The target is a DEAD box helicase DbpA/CsdA RNA-binding domain-containing protein from an unclassified Mesorhizobium, possibly just one domain of it: MERFGQRVRTRDVVPVPSGSPVRLSLGFLHGANTPEAARILVKRQLPLRTAHAILTEMVDHGKAFVTVPCVDDLLALKNELSSAGVIAKVHAPRPISVREVRDRT

The starting binder is a nanobody (VHH): QVQLVESGGGLVQPGGSLRLSCAASGFTISTYSMNWYRQVPGQGLEWVTSIFPGGNTKYADSVKGRFTVSRDNPKSTVSLQMNSLKPEDTGVYYCMAVDTTLTGEEHWGQGTQVTVSS

Predicted starting complex, target first:
Amino acid sequence: MERFGQRVRTRDVVPVPSGSPVRLSLGFLHGANTPEAARILVKRQLPLRTAHAILTEMVDHGKAFVTVPCVDDLLALKNELSSAGVIAKVHAPRPISVREVRDRT
Amino acid sequence: QVQLVESGGGLVQPGGSLRLSCAASGFTISTYSMNWYRQVPGQGLEWVTSIFPGGNTKYADSVKGRFTVSRDNPKSTVSLQMNSLKPEDTGVYYCMAVDTTLTGEEHWGQGTQVTVSS
């Protein structure tokens, strides 16, 4: 039955479909193993040059955003990044309004 | 400048088929991950499918077996063949490219309307 309440059943967690692109913000608290973090991102189809650039931005400015092309297991990705000292937070895909998209095209 | 333009949307009866196309300009799609999303009014964007530079594909469970994504790198186009369409597939379909050169940015098209209705 419910031990720690019905709060678990009404989670706001939005499923991230396996294989989908995932937009992340990347940060770190106590230093980061950026070569390892880069390898972790490359496993999700992010090219190495892009991974290096994003992690450099993260180190230089404390935060960086990236869309990771292929995420089969978001929890695993977050845990692997955390083990390399990188804290990932999930964001919705870049907000699309029909007006904003039209203005870009 | 990067541009994506979707086409091929329209009105179709349940069980019918449509083929969407996404034409890319200003970049070479061969090194990009290309994606389709859809939006039903009043709901957020739903990921539909991705096709990666090597040709591998991924599909949302709701479309697996009915939709097929393909890419034609020389023509800089991505296509989405949609079969056995259902009213639930109704929405605006957007093409999205993940910029894999330096920025990791998303590039989005303007969308094409698909309506599945009797």

Residues are numbered sequentially along each chain, not by an antibody scheme. The site on the target includes a loop from Pro17 to Pro21, strand residues Phe65 and Thr67 with the nearby Pro69 and Cys70, and a loop through Gln45 and Pro47 that leads into a helix bearing Thr50, Ala53, Ile54 and Glu57. The nanobody meets it mainly with CDR2, CDR3 and framework residues such as Trp47.

All structures and outcomes here are computed predictions, and none has been checked by experiment. Each mutant is built on the running best and compared with it, beginning with the starting design.

## Mutant 1: position 104

What does Gly104Leu do? This CDR3 glycine forms a backbone-to-backbone hydrogen bond with the target's Thr67.

Prediction: The mutant comes out far behind, with no reliable binding pose. Backbones must approach closely to pair, so there may be no room for a side chain, or the loop may need glycine's flexibility.

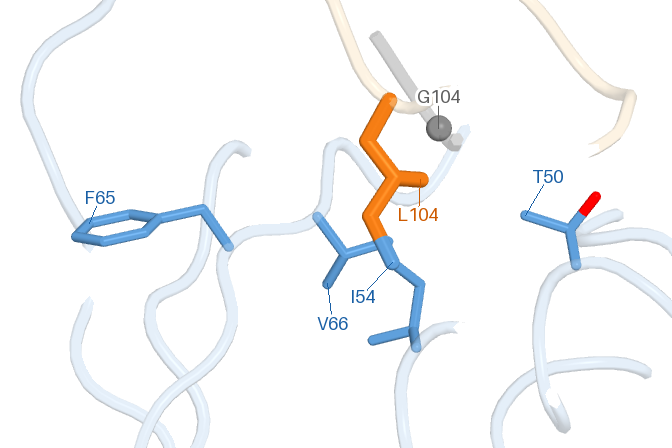
Gly104Leu near the target's Thr50, Ile54, Phe65 and Val66, with the old side chain in gray, the new one in orange and target residues in blue. Only one of the repeated predictions is pictured each time, with dashes for its possible hydrogen bonds; the text counts only contacts that most of the models share.

## Mutant 2: position 50

How does Ser50Gln fare? The CDR2 serine only grazes the target's Gly19 and Pro21.

Prediction: It falls far behind, and the complex becomes uncertain. A light contact need not mean spare room, and the longer glutamine may crowd the target's loop.

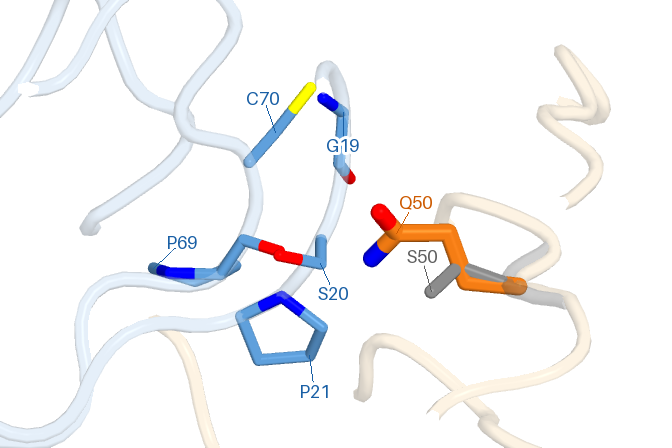
Ser50Gln laid onto the earlier pose, with the target's Gly19, Ser20, Pro21, Pro69 and Cys70.

## Mutant 3: positions 52, 101 and 104

What comes of Phe52His/Thr101Leu/Gly104Asn? Phe52 in CDR2 rests against the target's Gln45, Pro69 and Cys70. In CDR3, Thr101 and Gly104 make backbone hydrogen bonds to the target's Thr50 and Thr67, respectively.

Prediction: The trio ends up far behind, without a dependable pose. Losing the glycine could be enough, as in mutant 1, but the three effects cannot be separated.

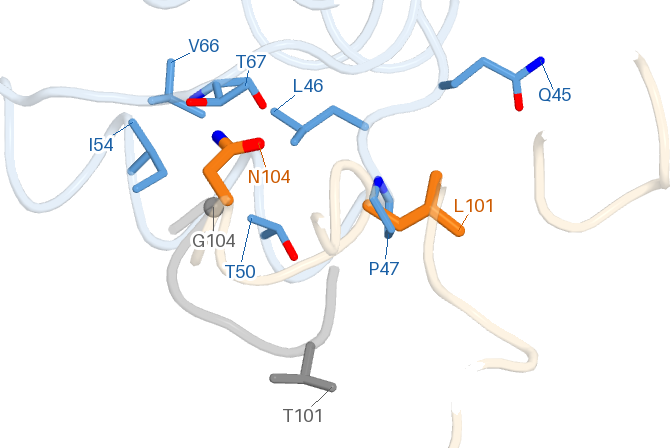
Gly104Asn and Thr101Leu overlaid on the earlier pose, near target residues including Pro47, Thr50, Ile54 and Thr67.

## Mutant 4: positions 101 and 102

What happens with Thr101Ser/Leu102Gly in CDR3? Thr101 has its backbone bond to the target's Thr50, while Leu102 brushes Thr50, Ala53 and Ile54.

Prediction: The pair comes out about level. Ser101 keeps only a faint contact with the target's Thr50, and the backbone of Gly102 takes over the hydrogen bond. One bond seems to substitute for the other.

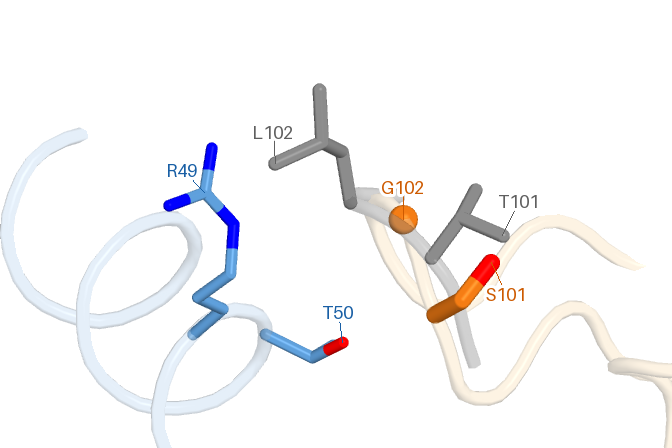
Leu102Gly and Thr101Ser beside the target's Arg49 and Thr50.

## Mutant 5: position 50

How does Ser50Asn compare? It puts an amide shorter than glutamine where serine skims the target's Gly19 and Pro21.

Prediction: This mutant lands far behind, with no trustworthy pose. Both amides are bigger than serine, which suggests a tight space.

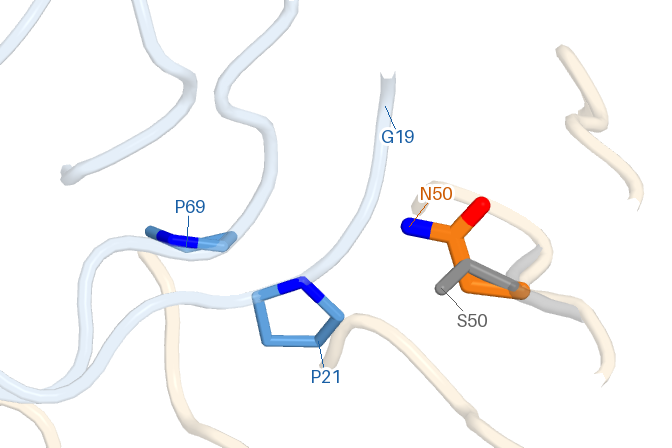
Ser50Asn superimposed on the earlier pose, with the target's Gly19, Pro21 and Pro69.

## Mutant 6: positions 54 and 103

What does Gly54Ala/Thr103Arg change? Gly54 in CDR2 has no consistent target contact, and Thr103 in CDR3 lightly touches the target's Thr50, Ile54 and Phe65.

Prediction: It roughly ties with the running best. Ala54 still has no steady partner, while Arg103 lies against the target's Ile54 and forms a salt bridge with Glu57. The new contacts bring no net gain, perhaps because fixing and partly desolvating a flexible arginine has its own cost.

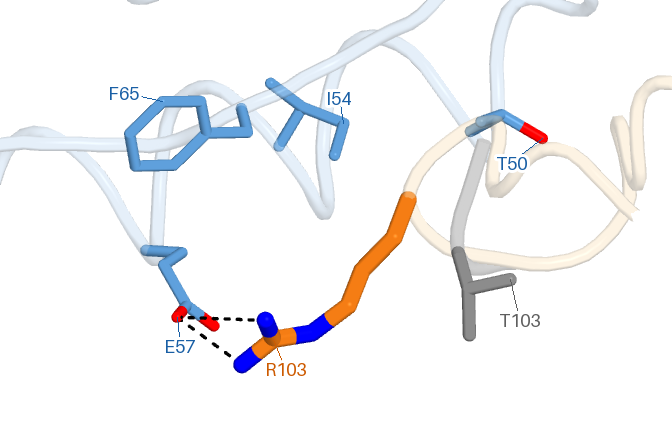
Thr103Arg with the target's Thr50, Ile54, Glu57 and Phe65.

## Mutant 7: position 103

What about Thr103Asn alone? The threonine has only glancing contacts with the target's Thr50, Ile54 and Phe65.

Prediction: The mutant is about even. Asn103 sits against the target's Ile54. With threonine, arginine and asparagine faring alike, this position appears tolerant of polar side chains.

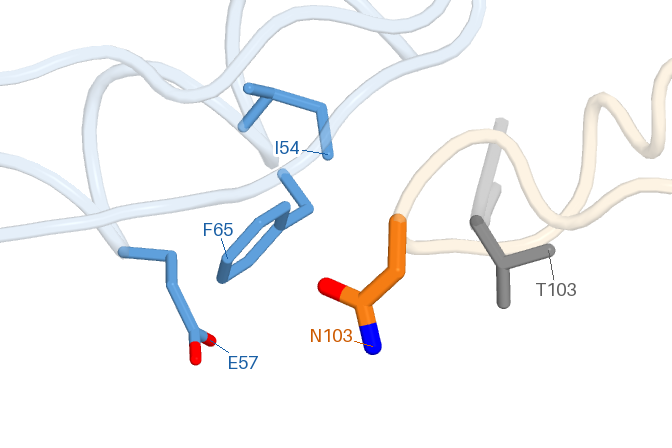
Thr103Asn with the target's Ile54, Glu57 and Phe65.

## Mutant 8: positions 33 and 52

Where does Ser33Arg/Phe52Leu land? Ser33 in CDR1 just reaches the target's Pro69, which Phe52 contacts along with Gln45 and Cys70.

Prediction: It trails by a wide margin, and its placement on the target is unresolved. Arginine may be too bulky beside the proline, leucine may cover less than the flat ring did, or both.

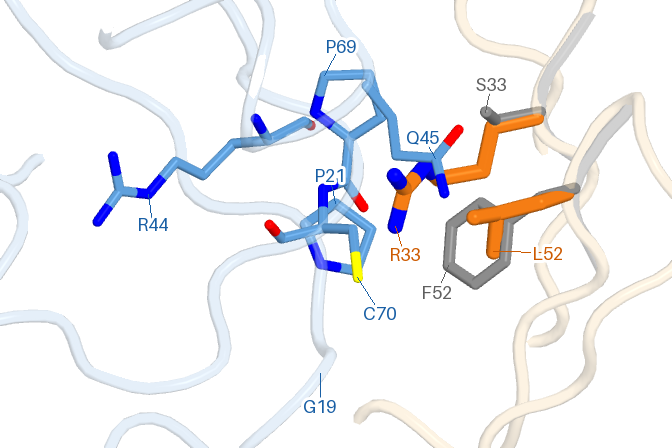
Ser33Arg and Phe52Leu laid onto the earlier pose, near target residues including Gln45, Pro69 and Cys70.

## Mutant 9: positions 52 and 106

What is the effect of Phe52Tyr/Glu106Leu? Phe52 covers the target's Gln45, Pro69 and Cys70. Glu106 in CDR3 lies against the target's Thr67 and hydrogen bonds to both it and the backbone of Arg94.

Prediction: The pair comes out far behind, lacking a credible pose. Leucine's side chain cannot make glutamate's hydrogen bonds, though tyrosine's added hydroxyl could also be responsible.

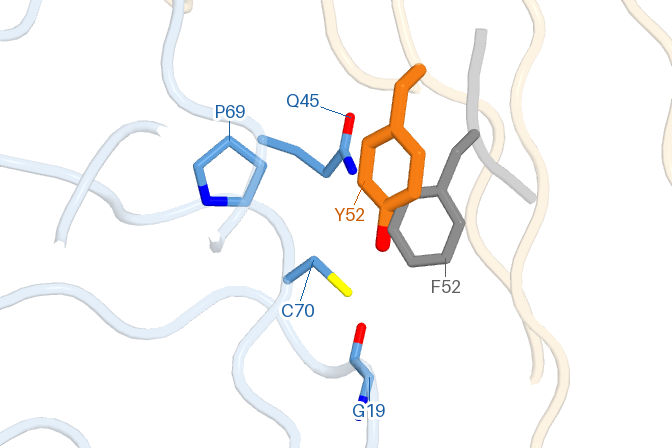
Phe52Tyr with the target's Gly19, Gln45, Pro69 and Cys70.

## Mutant 10: positions 33, 50 and 106

How does Ser33Ala/Ser50Ile/Glu106Tyr do? Ser33 grazes the target's Pro69, Ser50 grazes Gly19 and Pro21, and Glu106 bonds to Thr67 and Arg94.

Prediction: It drops far behind, and no pose is well supported. Extra bulk at 50 and the loss of the carboxylate at 106 are both plausible causes, and Ala33 may contribute.

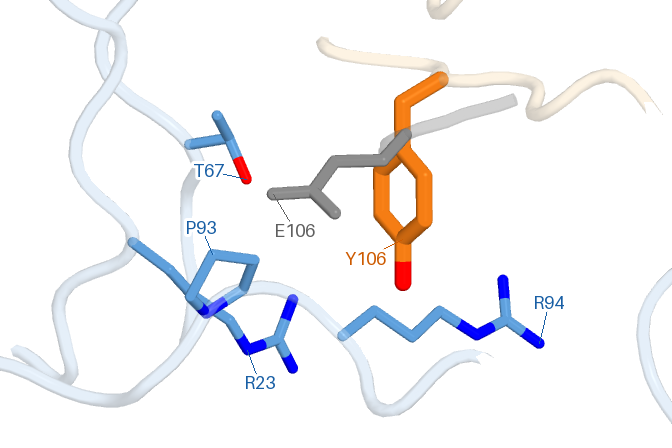
Glu106Tyr overlaid on the earlier pose, with the target's Arg23, Thr67, Pro93 and Arg94.

## Mutant 11: positions 52 and 104

What follows from Phe52Ile/Gly104Asn? The ring meets the target's Gln45, Pro69 and Cys70, and the glycine pairs with the backbone of Thr67.

Prediction: The mutant is far behind, with its docking left uncertain. This again fits a need for glycine at 104, so it says little about isoleucine at 52.

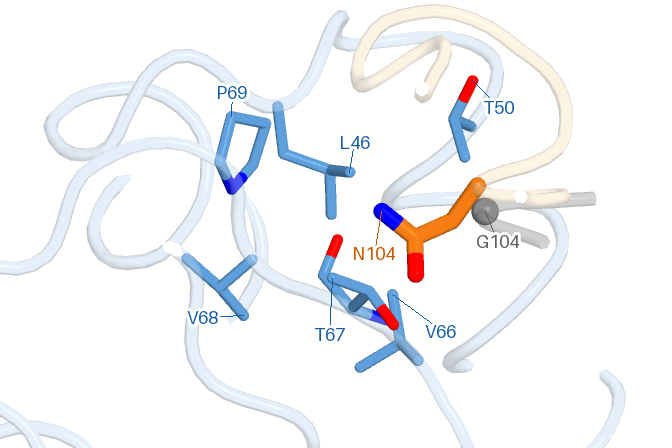
Gly104Asn superimposed on the earlier pose, near target residues including Leu46, Thr50, Val66 and Thr67.

## Mutant 12: positions 50, 103 and 104

How does Ser50Met/Thr103Gly/Gly104Ala compare? Ser50 sits lightly by the target's Gly19 and Pro21, Thr103 by Thr50, Ile54 and Phe65, and Gly104 bonds to Thr67.

Prediction: The combination finishes far behind and yields no reliable pose. It enlarges both 50 and 104, each already sensitive alone, so we cannot tell whether alanine by itself would fit at 104.

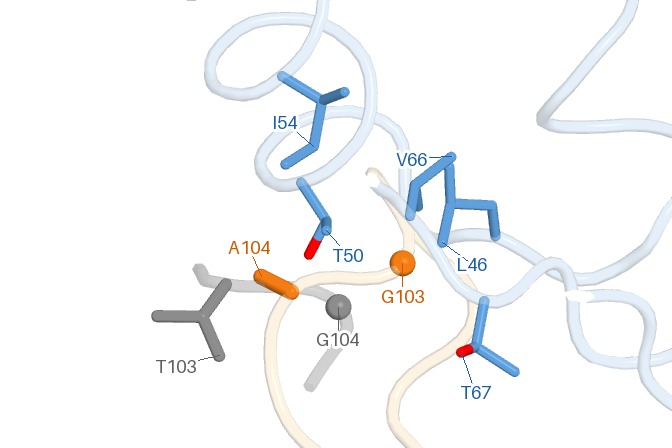
Gly104Ala and Thr103Gly laid onto the earlier pose, with the target's Leu46, Thr50, Ile54, Val66 and Thr67.

## Mutant 13: positions 52 and 101

What does Phe52Trp/Thr101Ser bring? Phe52 leans on the target's Gln45, Pro69 and Cys70, and Thr101's backbone bonds to Thr50.

Prediction: It comes out far behind, with no convincing pose. Ser101 was tolerated in mutant 4, so suspicion falls on the larger tryptophan ring. That is only an inference, since Gly102 accompanied the serine there.

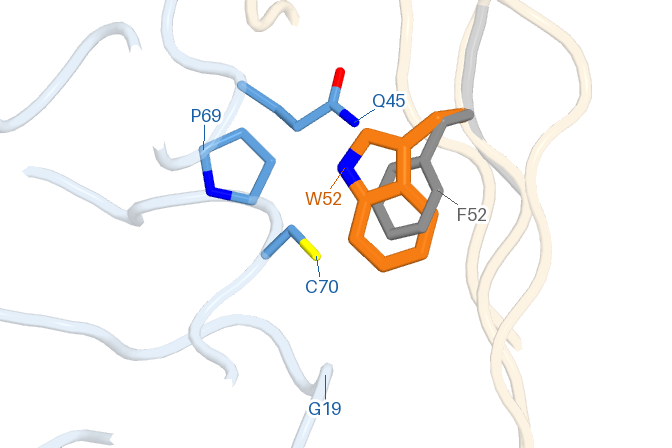
Phe52Trp overlaid on the earlier pose, with the target's Gly19, Gln45, Pro69 and Cys70.

## Mutant 14: position 33

What does Ser33Ala do alone? It removes the hydroxyl from a residue in slight contact with the target's Pro69.

Prediction: The mutant comes out behind, and its pose is uncertain. That slight contact does not explain the loss, although the hydroxyl might help shape the nanobody's own loops.

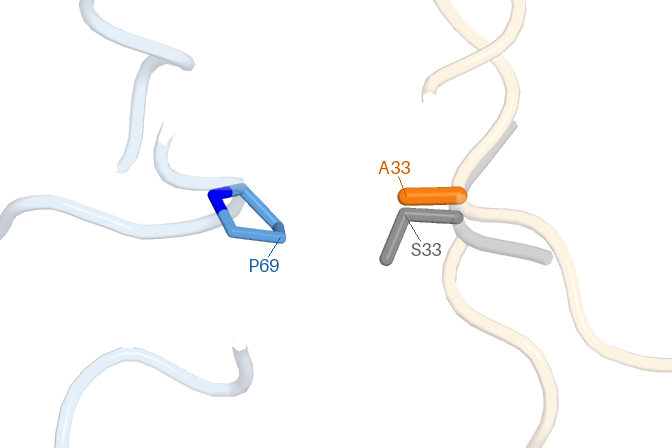
Ser33Ala beside the target's Pro69.

## Mutant 15: positions 35 and 53

What happens with Asn35Val/Pro53Tyr? Asn35 in CDR1 brushes the target's Pro21, and Pro53 in CDR2 has no regular target contact.

Prediction: The pair comes out ahead and becomes the running best. Val35 nestles against the target's Pro21, and Tyr53 reaches Gln45 and Pro47. Nonpolar and aromatic side chains suit proline rings, so either replacement could be helping.

The pose also shifts. The binder's Thr100 now presses against the target's Thr50, Gly104 gains a backbone hydrogen bond to the target's Arg23, and Trp108 meets the target's Arg99. The binder's Met96 loses its contact with Pro21.

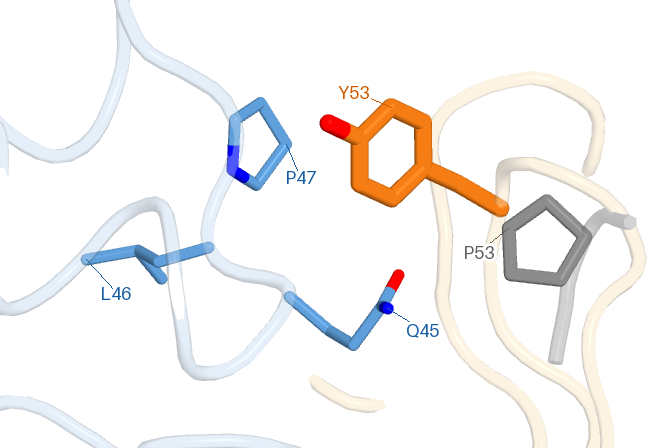
Pro53Tyr with the target's Gln45, Leu46 and Pro47.

## Mutant 16: position 98

With Val35 and Tyr53 in place, how does Val98Ile fare? This CDR3 valine rests on the target's Thr67.

Prediction: It moves ahead and is carried forward. Ile98 keeps the Thr67 contact and also reaches the target's Pro21 and Pro69. One more carbon probably fills a small gap while preserving valine's branched shape.

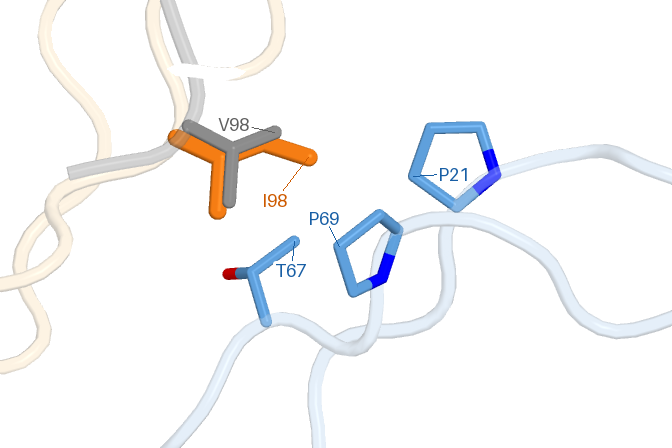
Val98Ile among the target's Pro21, Thr67 and Pro69.

## Mutant 17: positions 31, 32 and 102

What comes of Thr31Ser/Tyr32His/Leu102Lys? In CDR1, Thr31 grazes the target's Pro47 and Tyr32 has no steady contact. In the running best, Leu102 lies against the target's Ala53.

Prediction: The trio comes out ahead, and all three replacements are kept. Lys102 retains the Ala53 contact and extends along the target's Glu57, forming a salt bridge. Ser31 and His32 touch as little as their predecessors did. Elsewhere, the binder's framework Tyr37 settles against the target's Arg94 and hydrogen bonds to it.

Lysine's hydrocarbon stem and charged tip suit this helix, but its share of the gain is not isolated, and mutant 6 bridged to Glu57 without an advantage.

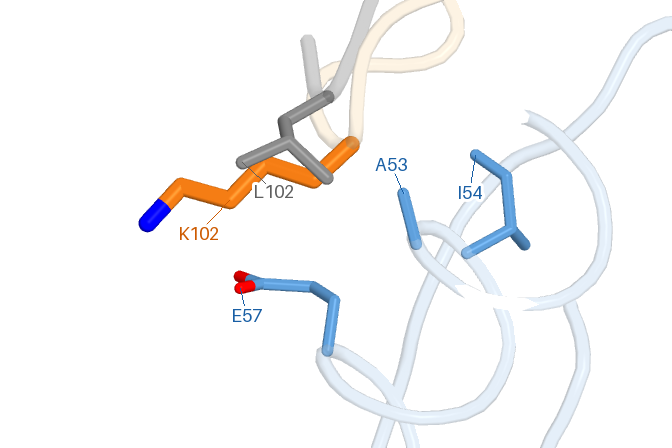
Leu102Lys with the target's Ala53, Ile54 and Glu57.

## Mutant 18: positions 53 and 105

What does Tyr53Ile/Glu105Ile change? Tyr53 spans the target's Gln45 and Pro47, while Glu105 in CDR3 lightly touches the target's Arg23.

Prediction: The pair falls behind and is not kept. Ile53 contacts Pro47 but misses Gln45, Ile105 merely brushes the target's Arg104, and the binder's Tyr37 loses its hold on Arg94. The shorter reach at 53 or the loss of a negative charge near Arg23 could each matter.

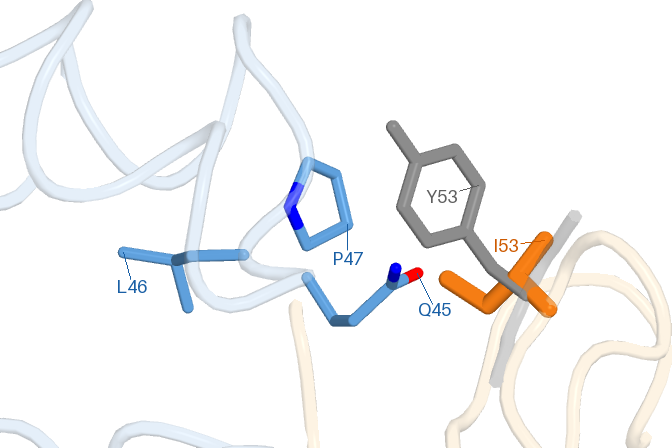
Tyr53Ile with the target's Gln45, Leu46 and Pro47.

## What this target wants

The overall best is mutant 17, carrying Thr31Ser/Tyr32His/Asn35Val/Pro53Tyr/Val98Ile/Leu102Lys. It comes out far ahead of the start in the prediction, with a confidently modelled interface.

Its sequence is: QVQLVESGGGLVQPGGSLRLSCAASGFTISSHSMVWYRQVPGQGLEWVTSIFYGGNTKYADSVKGRFTVSRDNPKSTVSLQMNSLKPEDTGVYYCMAIDTTKTGEEHWGQGTQVTVSS

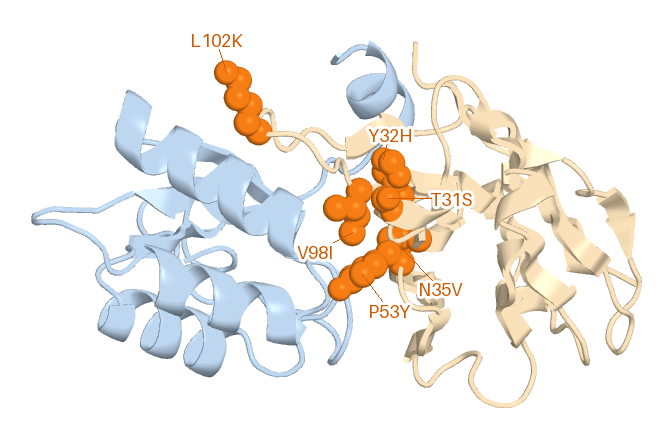
The final complex, with the target in pale blue, the binder in pale orange and side chains that differ from the start as orange spheres.

The predictions favor close nonpolar and aromatic cover for the target's prolines. The binder's Trp47 lies along the Pro17 to Pro21 loop, Val35 meets Pro21, Phe52 and Ile98 meet Pro69, and Tyr53 spans Gln45 and Pro47. Of the retained replacements, only Ile98 shows its benefit alone.

Polar partners complete the modelled interface. The binder's Lys58 pairs with the target's Asp72, and Lys102 with Glu57. Glu106 hydrogen bonds to the target's Thr67 and forms a salt bridge with Arg94, which Tyr37 also engages. The backbones of the binder's Thr100 and Gly104 bond to the target's Thr50 and Arg23, respectively, while position 103 accepts several polar side chains.

The predictions also favor keeping the binder's Ser33, Ser50 and Gly104, each of which loses ground when replaced alone. Phe52 and Glu106 look worth keeping too, though they were only ever changed alongside other residues. Above all, avoid added bulk at 50 and 104, where small residues appear to let the two surfaces meet.